# Fitting a helical minibinder to the loops of the ribonuclease P protein component

Loops rich in proline and glycine pose an awkward chemical problem: they offer few large side chains to grip, so a binder has to make use of small nonpolar surfaces and exposed backbone. Such loops made up much of this site on the ribonuclease P protein component from a Chloroflexota bacterium.

Target sequence: MASNAPKYFANRRERTPFRSTGRTPFRSTKLCSVKRTWRLKKQADVQRVWQEGRAFAHPLVILRVRANGLAQSRAAVVAGKKLGNAVARNRAKRRLREALRPHFPQLPPGQDLVLIARNNVNNVPFAELTAAVQQVLTRAQLLES

Starting minibinder, 72 residues: QESFEDLFWRIYRRLWLRLRKVASEELLEEFAEAYAEVIQRARDDSPRERRLIREFRRKYREILERARRERQ

Modelled complex:
């Protein structure tokens, strides 16, 4: 630590100051890319979305959405035990996050999303899952067209 | 059954989509902070929903003008 100022990033969870460093057009500011987590982590916040959020259903996925009062959107994915063991549930969660990731920069900030995997989600090609996620986001008016 | 938050989401979404075509990431973040502030104030039982919308539209116009100057 050669700096005169001590590092007090003590953090709230991820020690990410909430400041964009402007453009990260290339990766020259990978620090900003690393901090861009959009995960909704607190169980109380997830429960609030379940209880108060608007719901949009598709045979593969259910989306619930609620304003969060923050300048940032966040998302959680949920996979129930009927999908299978922990490996199957974690695979479903990863596939849903990957399907959501391309849209997240385009969503207006300020919403908490919960995506719920339905039982058949691991049995379809990824393109079909991506289409399902896009459909519920569009019906929720989170995507442009 | 439409709450203030549902109505305000429709206003915000429309303005956000227009603003993102012309504003820098920093200005978009400022607009998102303004939206978040209105949601927090409405949840603190503010009785002045119409005033909140007017203030938000004024903030939008200010940010839009700054965005236009940045593009020049």
């Amino acid at each position: 630590m050669a700096s005169n100022a001590p590092k007090y990033f003590a953090n709230r969870r991820e020690r990410t100051p909430f400041r964009s460093t402007g453009r990260t057009p290339f990766r020259s500011t990978k620090l900003c890319s690393v901090k861009r987590t959009w995960r909704l982590k607190k169980q109380a916040d997830v429960q609030r979305v379940w209880q108060e959020g608007r719901a949009f259903a598709h045979p593969l996925v259910i989306l619930r959405v609620r304003a969060n009062g923050l300048a940032q959107s966040r998302a959680a994915v949920v996979a129930g035990k009927k999908l299978g063991n922990a490996v199957a549930r974690n695979r479903a969660k990863r596939r849903l996050r990957e399907a959501l990731r391309p849209h997240f920069p385009q969503l207006p900030p300020g919403q908490d999303l919960v995506l719920i995997a339905r039982n058949n989600v691991n049995n379809v090609p990824f393109a079909e899952l991506t289409a399902a996620v896009q459909q519920v986001l569009t019906r929720a008016q989170l995507l442009e067209s | 059954q439409e709450s203030f938050e549902d109505l305000f989401w429709r206003i915000y979404r429309r303005l956000w989509l227009r603003l993102r075509k012309v504003a820098s990431e920093e200005l978009l973040e400022e607009f998102a902070e303004a939206y978040a502030e209105v949601i927090q104030r409405a949840r603190d039982d503010s009785p002045r929903e119409r005033r909140l919308i007017r203030e938000f539209r004024r903030k939008y116009r200010e940010i839009l003008e700054r965005a236009r100057r940045e593009r020049q």

The binder's first helix lay against target P108 and P109 and the target's tail around Q141, while its second helix followed the target from A67 to A71. Every structure and binding effect described here was computed rather than measured. Each mutant was made from, and compared with, the running best, initially the starting design.

## I39L

I39L, in the second helix, was predicted to weaken binding greatly. Isoleucine had rested against target A67 and G69, and the leucine mutant could not be placed reliably on the target. Since these side chains differ in branching but not in size, shape probably mattered here.

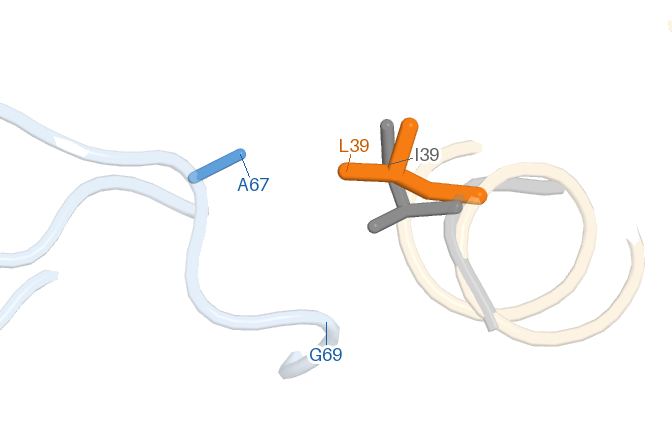
I39L by target A67 and G69, with the mutant laid onto the earlier pose, the old side chain gray, the new one orange and target residues blue. These views use one predicted model apiece and draw its polar contacts as dashes; a bond that most other predictions lack is treated as absent in the text.

## Y12R

With Y12R, in the first helix, computed binding went down sharply. Tyrosine had covered target P108 and P109 and hydrogen-bonded to the P109 backbone. No dependable pose emerged with arginine, which can donate hydrogen bonds but presumably could not replace an aromatic ring against the prolines.

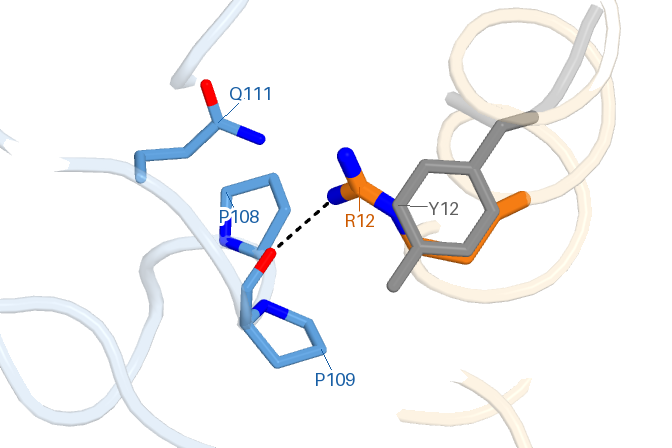
Y12R beside target P108, P109 and Q111.

## Q40M

Q40M made a far poorer predicted binder. This second-helix glutamine had touched target G69 and hydrogen-bonded to its backbone. Methionine has similar reach but no hydrogen-bond donor, which may be why the mutant had no well-defined place on the target.

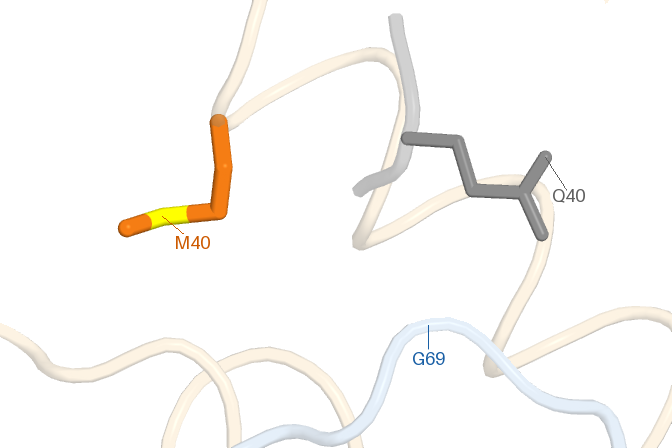
Q40M near target G69, with the mutant laid onto the earlier pose.

## E5D/L17K

The first-helix pair E5D/L17K reduced predicted binding. Binder E5 had grazed target A67, whereas D5 made no lasting contact. K17 kept leucine's contact with target E144 and added a salt bridge to it, and the binder shifted. A new charge pair was thus no guarantee of improvement, although neither substitution could be blamed alone.

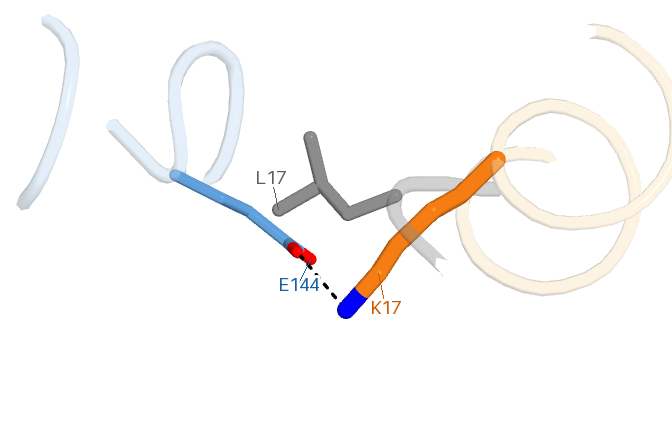
L17K beside target E144.

## W9H

W9H was predicted to be severely damaging. From the first helix, tryptophan had spanned target P108, Q111 and L142, and with histidine the modelled complex became uncertain. The smaller, more polar ring was probably a poor match for this partly nonpolar patch.

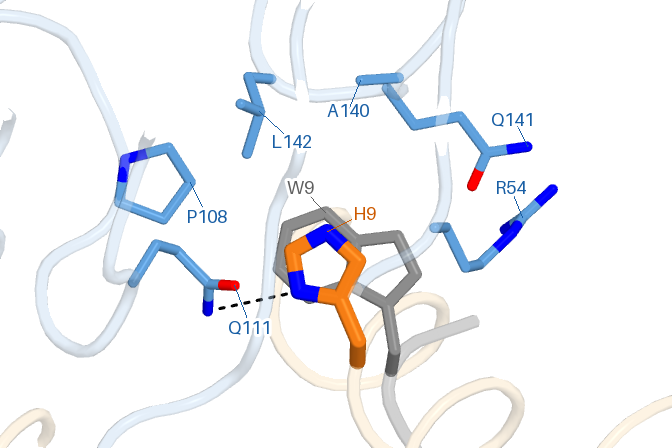
W9H among target R54, P108, Q111 and A140 to L142.

## W16T

Predicted binding was greatly reduced by W16T. The first-helix tryptophan had lain across target P108 and P109, and the mutant yielded no trustworthy pose. Proline rings stack well on aromatic faces, and short, branched threonine likely offered too little surface in exchange.

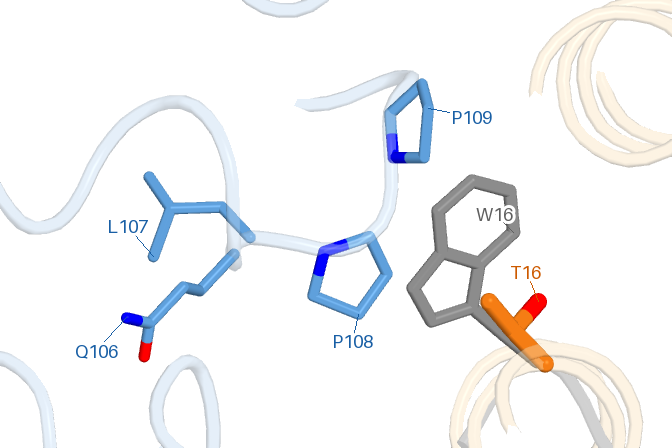
W16T by target Q106 to P109, with the mutant laid onto the earlier pose.

## L17F

L17F was predicted to strengthen binding greatly, and this mutant became the running best. Leucine had contacted only target E144, but phenylalanine also reached P108, L142 and L143. As the pose adjusted, binder W9 gained contact with target Q141 and a hydrogen bond to the A140 backbone, and binder K21 formed a salt bridge with target E144. The broad ring appeared to bridge the proline loop and the tail, seating the first helix more fully.

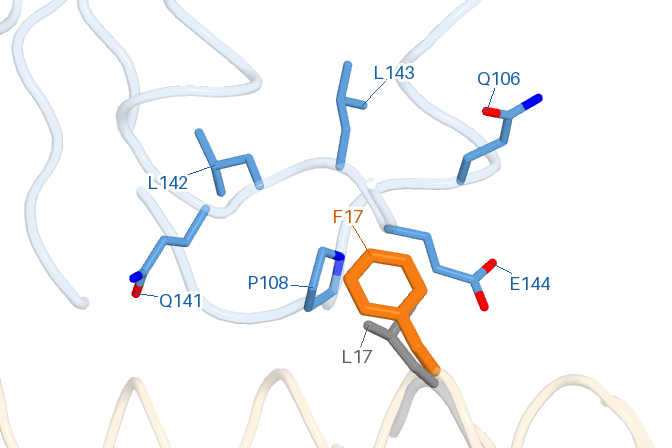
L17F among target Q106, P108 and Q141 to E144.

## L15Y/I39L

Computed binding went down with L15Y/I39L. Position 15, in the first helix, had no consistent target contact with either side chain, while L39 only skimmed target A67 and G69. The binder moved, separating its W9 from target A140 and Q141 and its F17 from target L142. The earlier I39L result made that substitution the likelier cause, though L15Y was never tested alone.

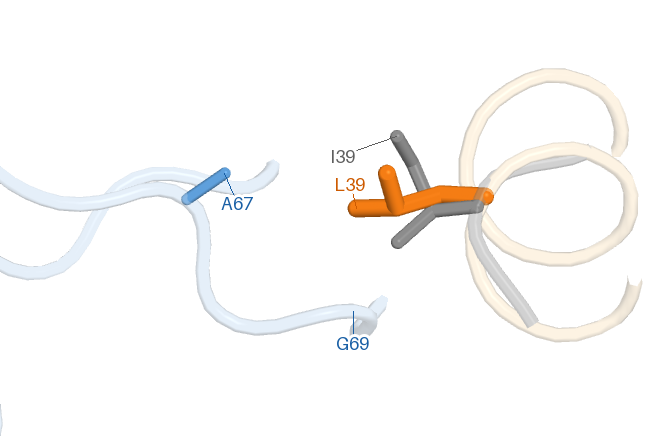
I39L by target A67 and G69, with the old binder laid onto the new pose.

## F17M

F17M gave a poorer predicted binder. Methionine still met target P108, L143 and E144, but not L142. In the altered pose, binder W9 lost its hold on target A140 and Q141, and binder K21 lost its salt bridge. A flexible nonpolar chain apparently could not support the arrangement that the rigid ring had allowed.

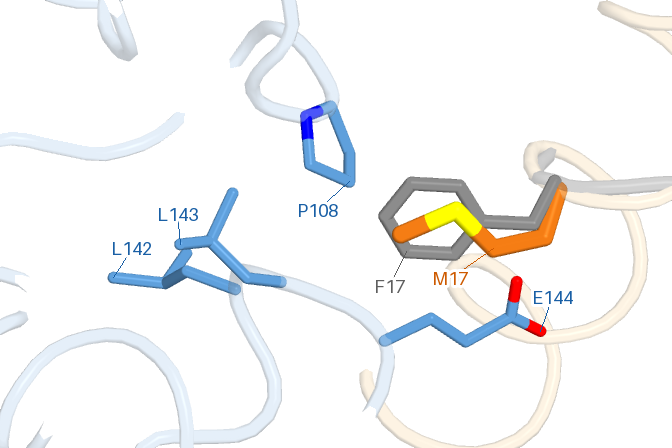
F17M by target P108 and L142 to E144, with the old binder laid onto the new pose.

## W9D

W9D was predicted to weaken binding. Aspartate merely brushed target A67, giving up tryptophan's contacts with target P108, Q111, Q141 and L142 and its bond to the A140 backbone. As the pose changed, binder R13 met target P108 but lost its bond to the L143 backbone, and binder E33 left target A71. As with histidine, a smaller, polar residue seemed unable to cover this patch.

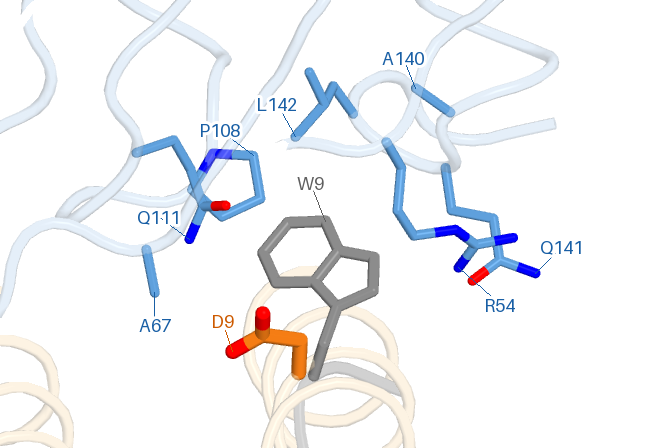
W9D with target R54, A67, P108, Q111 and A140 to L142.

## A36G

A36G, in the second helix, left predicted binding essentially unchanged and was not kept. Alanine had sat against target G69 and L70, which glycine touched only lightly. The methyl group seemed to contribute little on balance.

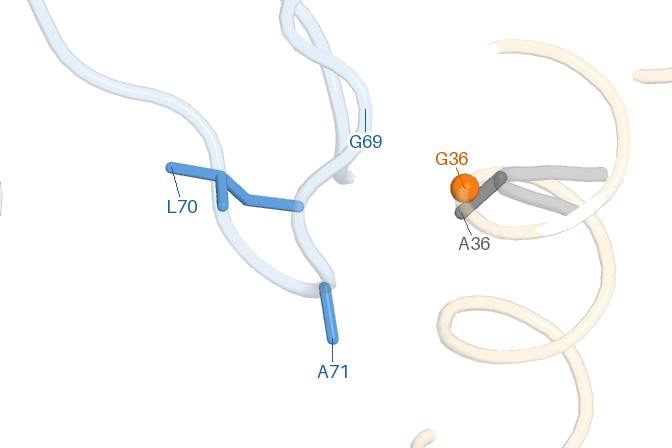
A36G facing target G69, L70 and A71.

## A36V

With A36V, computed binding fell steeply. Valine reached target A71 as well as G69 and L70, but the binder was displaced: its W9 lost target A140 and Q141, and its F17 lost target L142. Together with the glycine result, this suggested a tight spot where extra bulk on the second helix pried the first out of position.

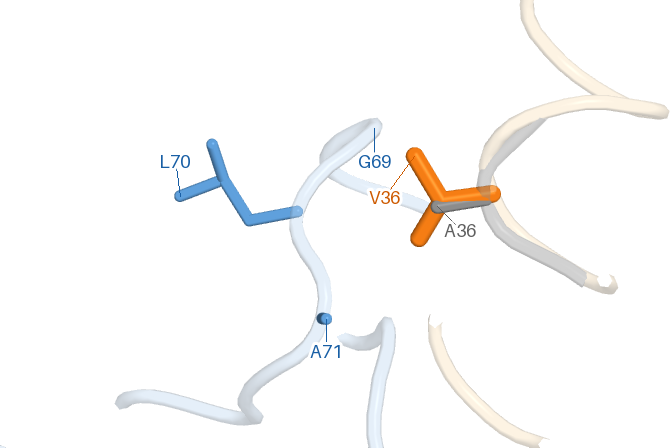
A36V facing target G69, L70 and A71, with the old binder laid onto the new pose.

## W9F/Q40R

W9F/Q40R improved predicted binding, and both substitutions joined L17F in the running best. F9 retained target Q111, Q141 and L142 and reached R54, while giving up P108 and the bond to A140. Binder R40, like glutamine, touched target G69 and hydrogen-bonded to its backbone. Binder E33 lost contact with target A71. Both substitutions preserved chemistry that seemed useful, a nonpolar ring and a hydrogen-bond donor, but their contributions could not be separated.

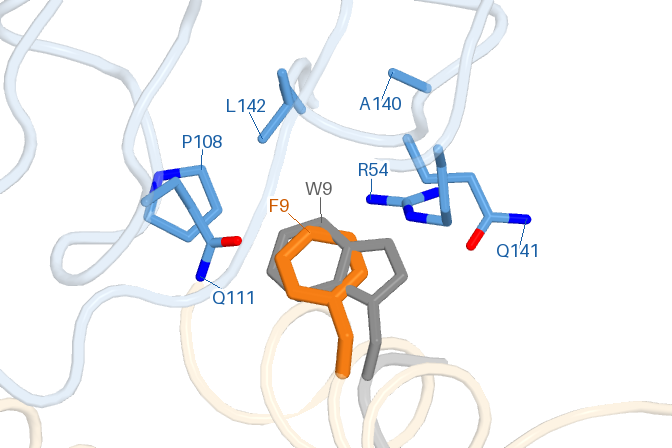
W9F among target R54, P108, Q111 and A140 to L142.

## R13E/R40Q

R13E/R40Q was predicted to be highly damaging, and no credible pose remained. In the first helix, R13 had hydrogen-bonded to the backbone of target Q141 and L143, and glutamate cannot donate such bonds. R40Q restored a residue that had earlier bonded to target G69 as arginine did, so suspicion fell mainly on R13E, although its effect was not isolated.

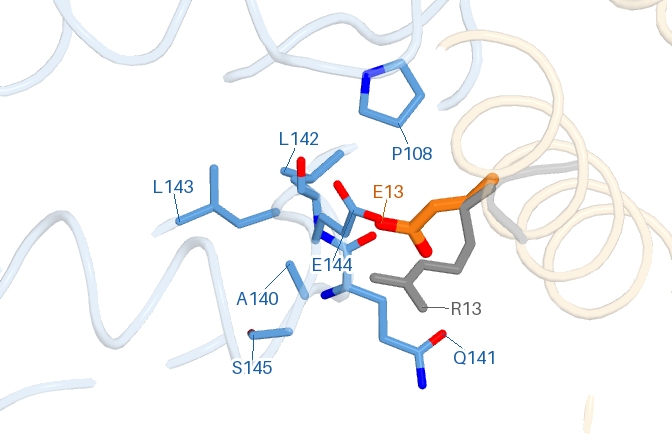
R13E by target P108 and A140 to S145, with the mutant laid onto the earlier pose.

## D6Q

D6Q was predicted to be tolerated, with no real gain, and was not carried forward. The first-helix aspartate had formed a salt bridge with target R54. Glutamine stayed against that arginine without the charge pairing, and binder F9 no longer touched it. The salt bridge appeared dispensable, perhaps because water competes well for such charges.

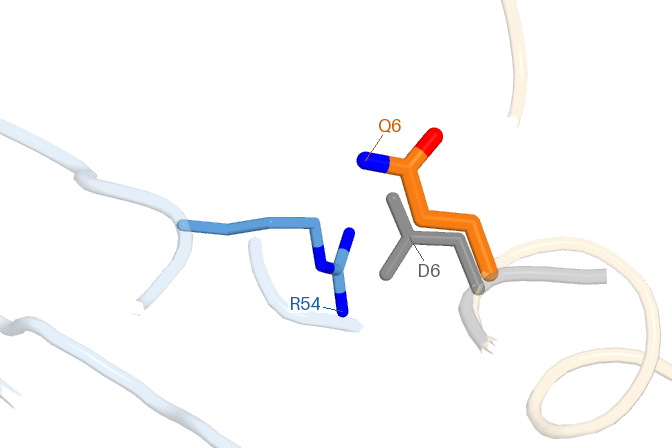
D6Q beside target R54.

## R43V

Computed binding stayed about level with R43V, so the running best kept arginine. In a binder loop, R43 had hydrogen-bonded to the backbone of target A67 while lying near the positive charge of target R66. Valine made no persistent contact, and the loss of an attraction and a repulsion may have cancelled out.

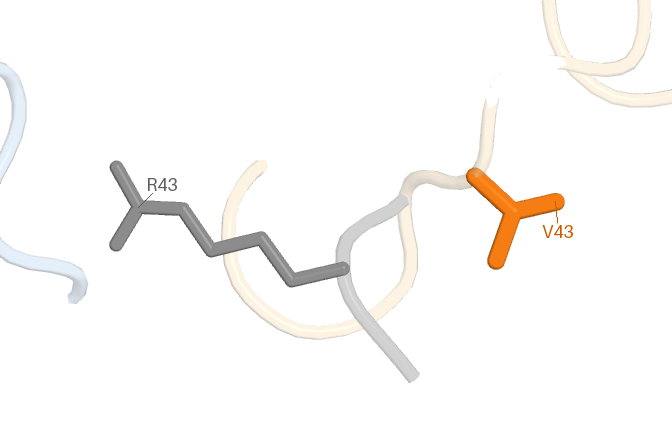
R43V, with the old binder laid onto the new pose and no target residue close enough to draw.

## E5N

E5N produced a better predicted binder and was carried forward in the running best. Glutamate had only grazed target A67, and asparagine had no stable target contact. Elsewhere, binder R43 lost both its closeness to target R66 and its bond to the A67 backbone. R43V had removed the same interactions without benefit, so the contacts did not explain this gain.

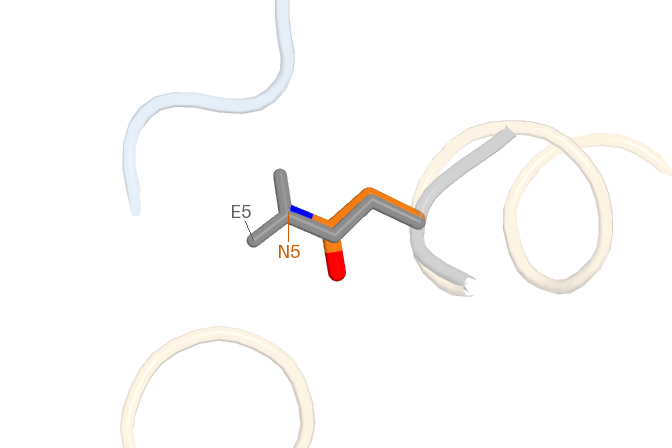
E5N, with the old binder laid onto the new pose and no target residue near enough to show.

## A23R

A23R, in the loop between the first and second helices, reduced predicted binding and was discarded. Neither alanine nor arginine engaged the target consistently, leaving no explanation at the interface.

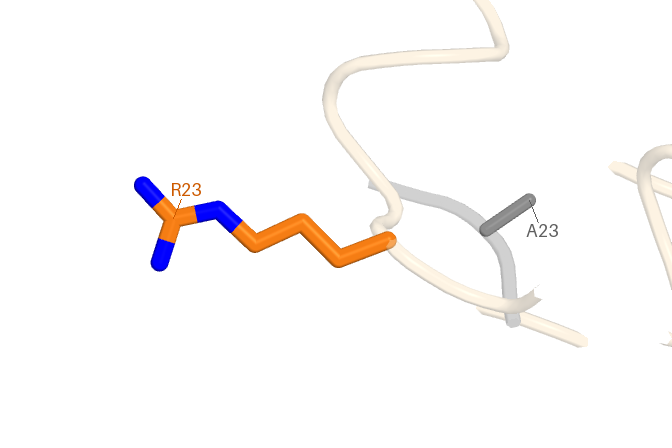
A23R, with the old binder laid onto the new pose and no target residue within drawing range.

## The overall best: E5N/W9F/L17F/Q40R

The overall best carried E5N/W9F/L17F/Q40R. It was a far better predicted binder than the starting design, and its interface was modelled with confidence.

Final sequence: QESFNDLFFRIYRRLWFRLRKVASEELLEEFAEAYAEVIRRARDDSPRERRLIREFRRKYREILERARRERQ

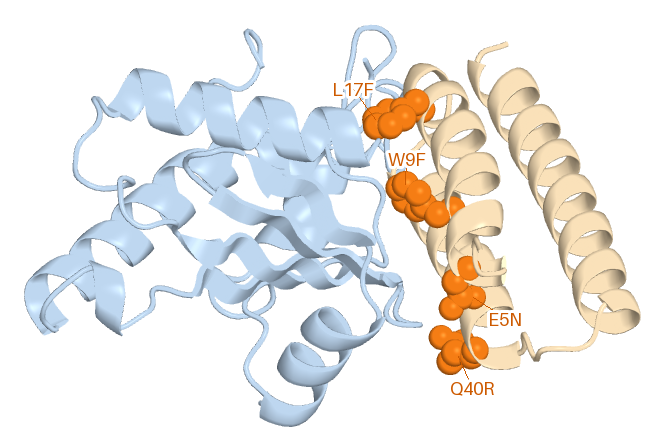
The whole final complex, with the target pale blue, the binder pale orange and the side chains changed by E5N/W9F/L17F/Q40R as orange spheres.

## What this target wants from a binder

The predictions favored a first helix with an aromatic face: binder Y12 and W16 over target P108 and P109, phenylalanine or tryptophan at position 9 against target Q111 and L142, and phenylalanine at 17 between the target's proline loop and tail. They also appeared to favor hydrogen-bond donors facing exposed backbone, with binder R13 at target Q141 and L143, and arginine or glutamine at binder position 40 beside target G69.

Where the second helix met target A67 to A71, the predictions preferred a close fit, with isoleucine at binder position 39 and alanine or glycine at 36. The contacts of binder R43 and the salt bridge of binder D6 seemed optional. Asparagine at binder position 5 and alanine at 23 were preferred for reasons the contacts did not reveal.

By these predictions, the things to avoid in the binder were smaller or charged replacements for the aromatic rings, flexible chains at 17, loss of the donors at 13 and 40, leucine at 39, and added bulk at 36.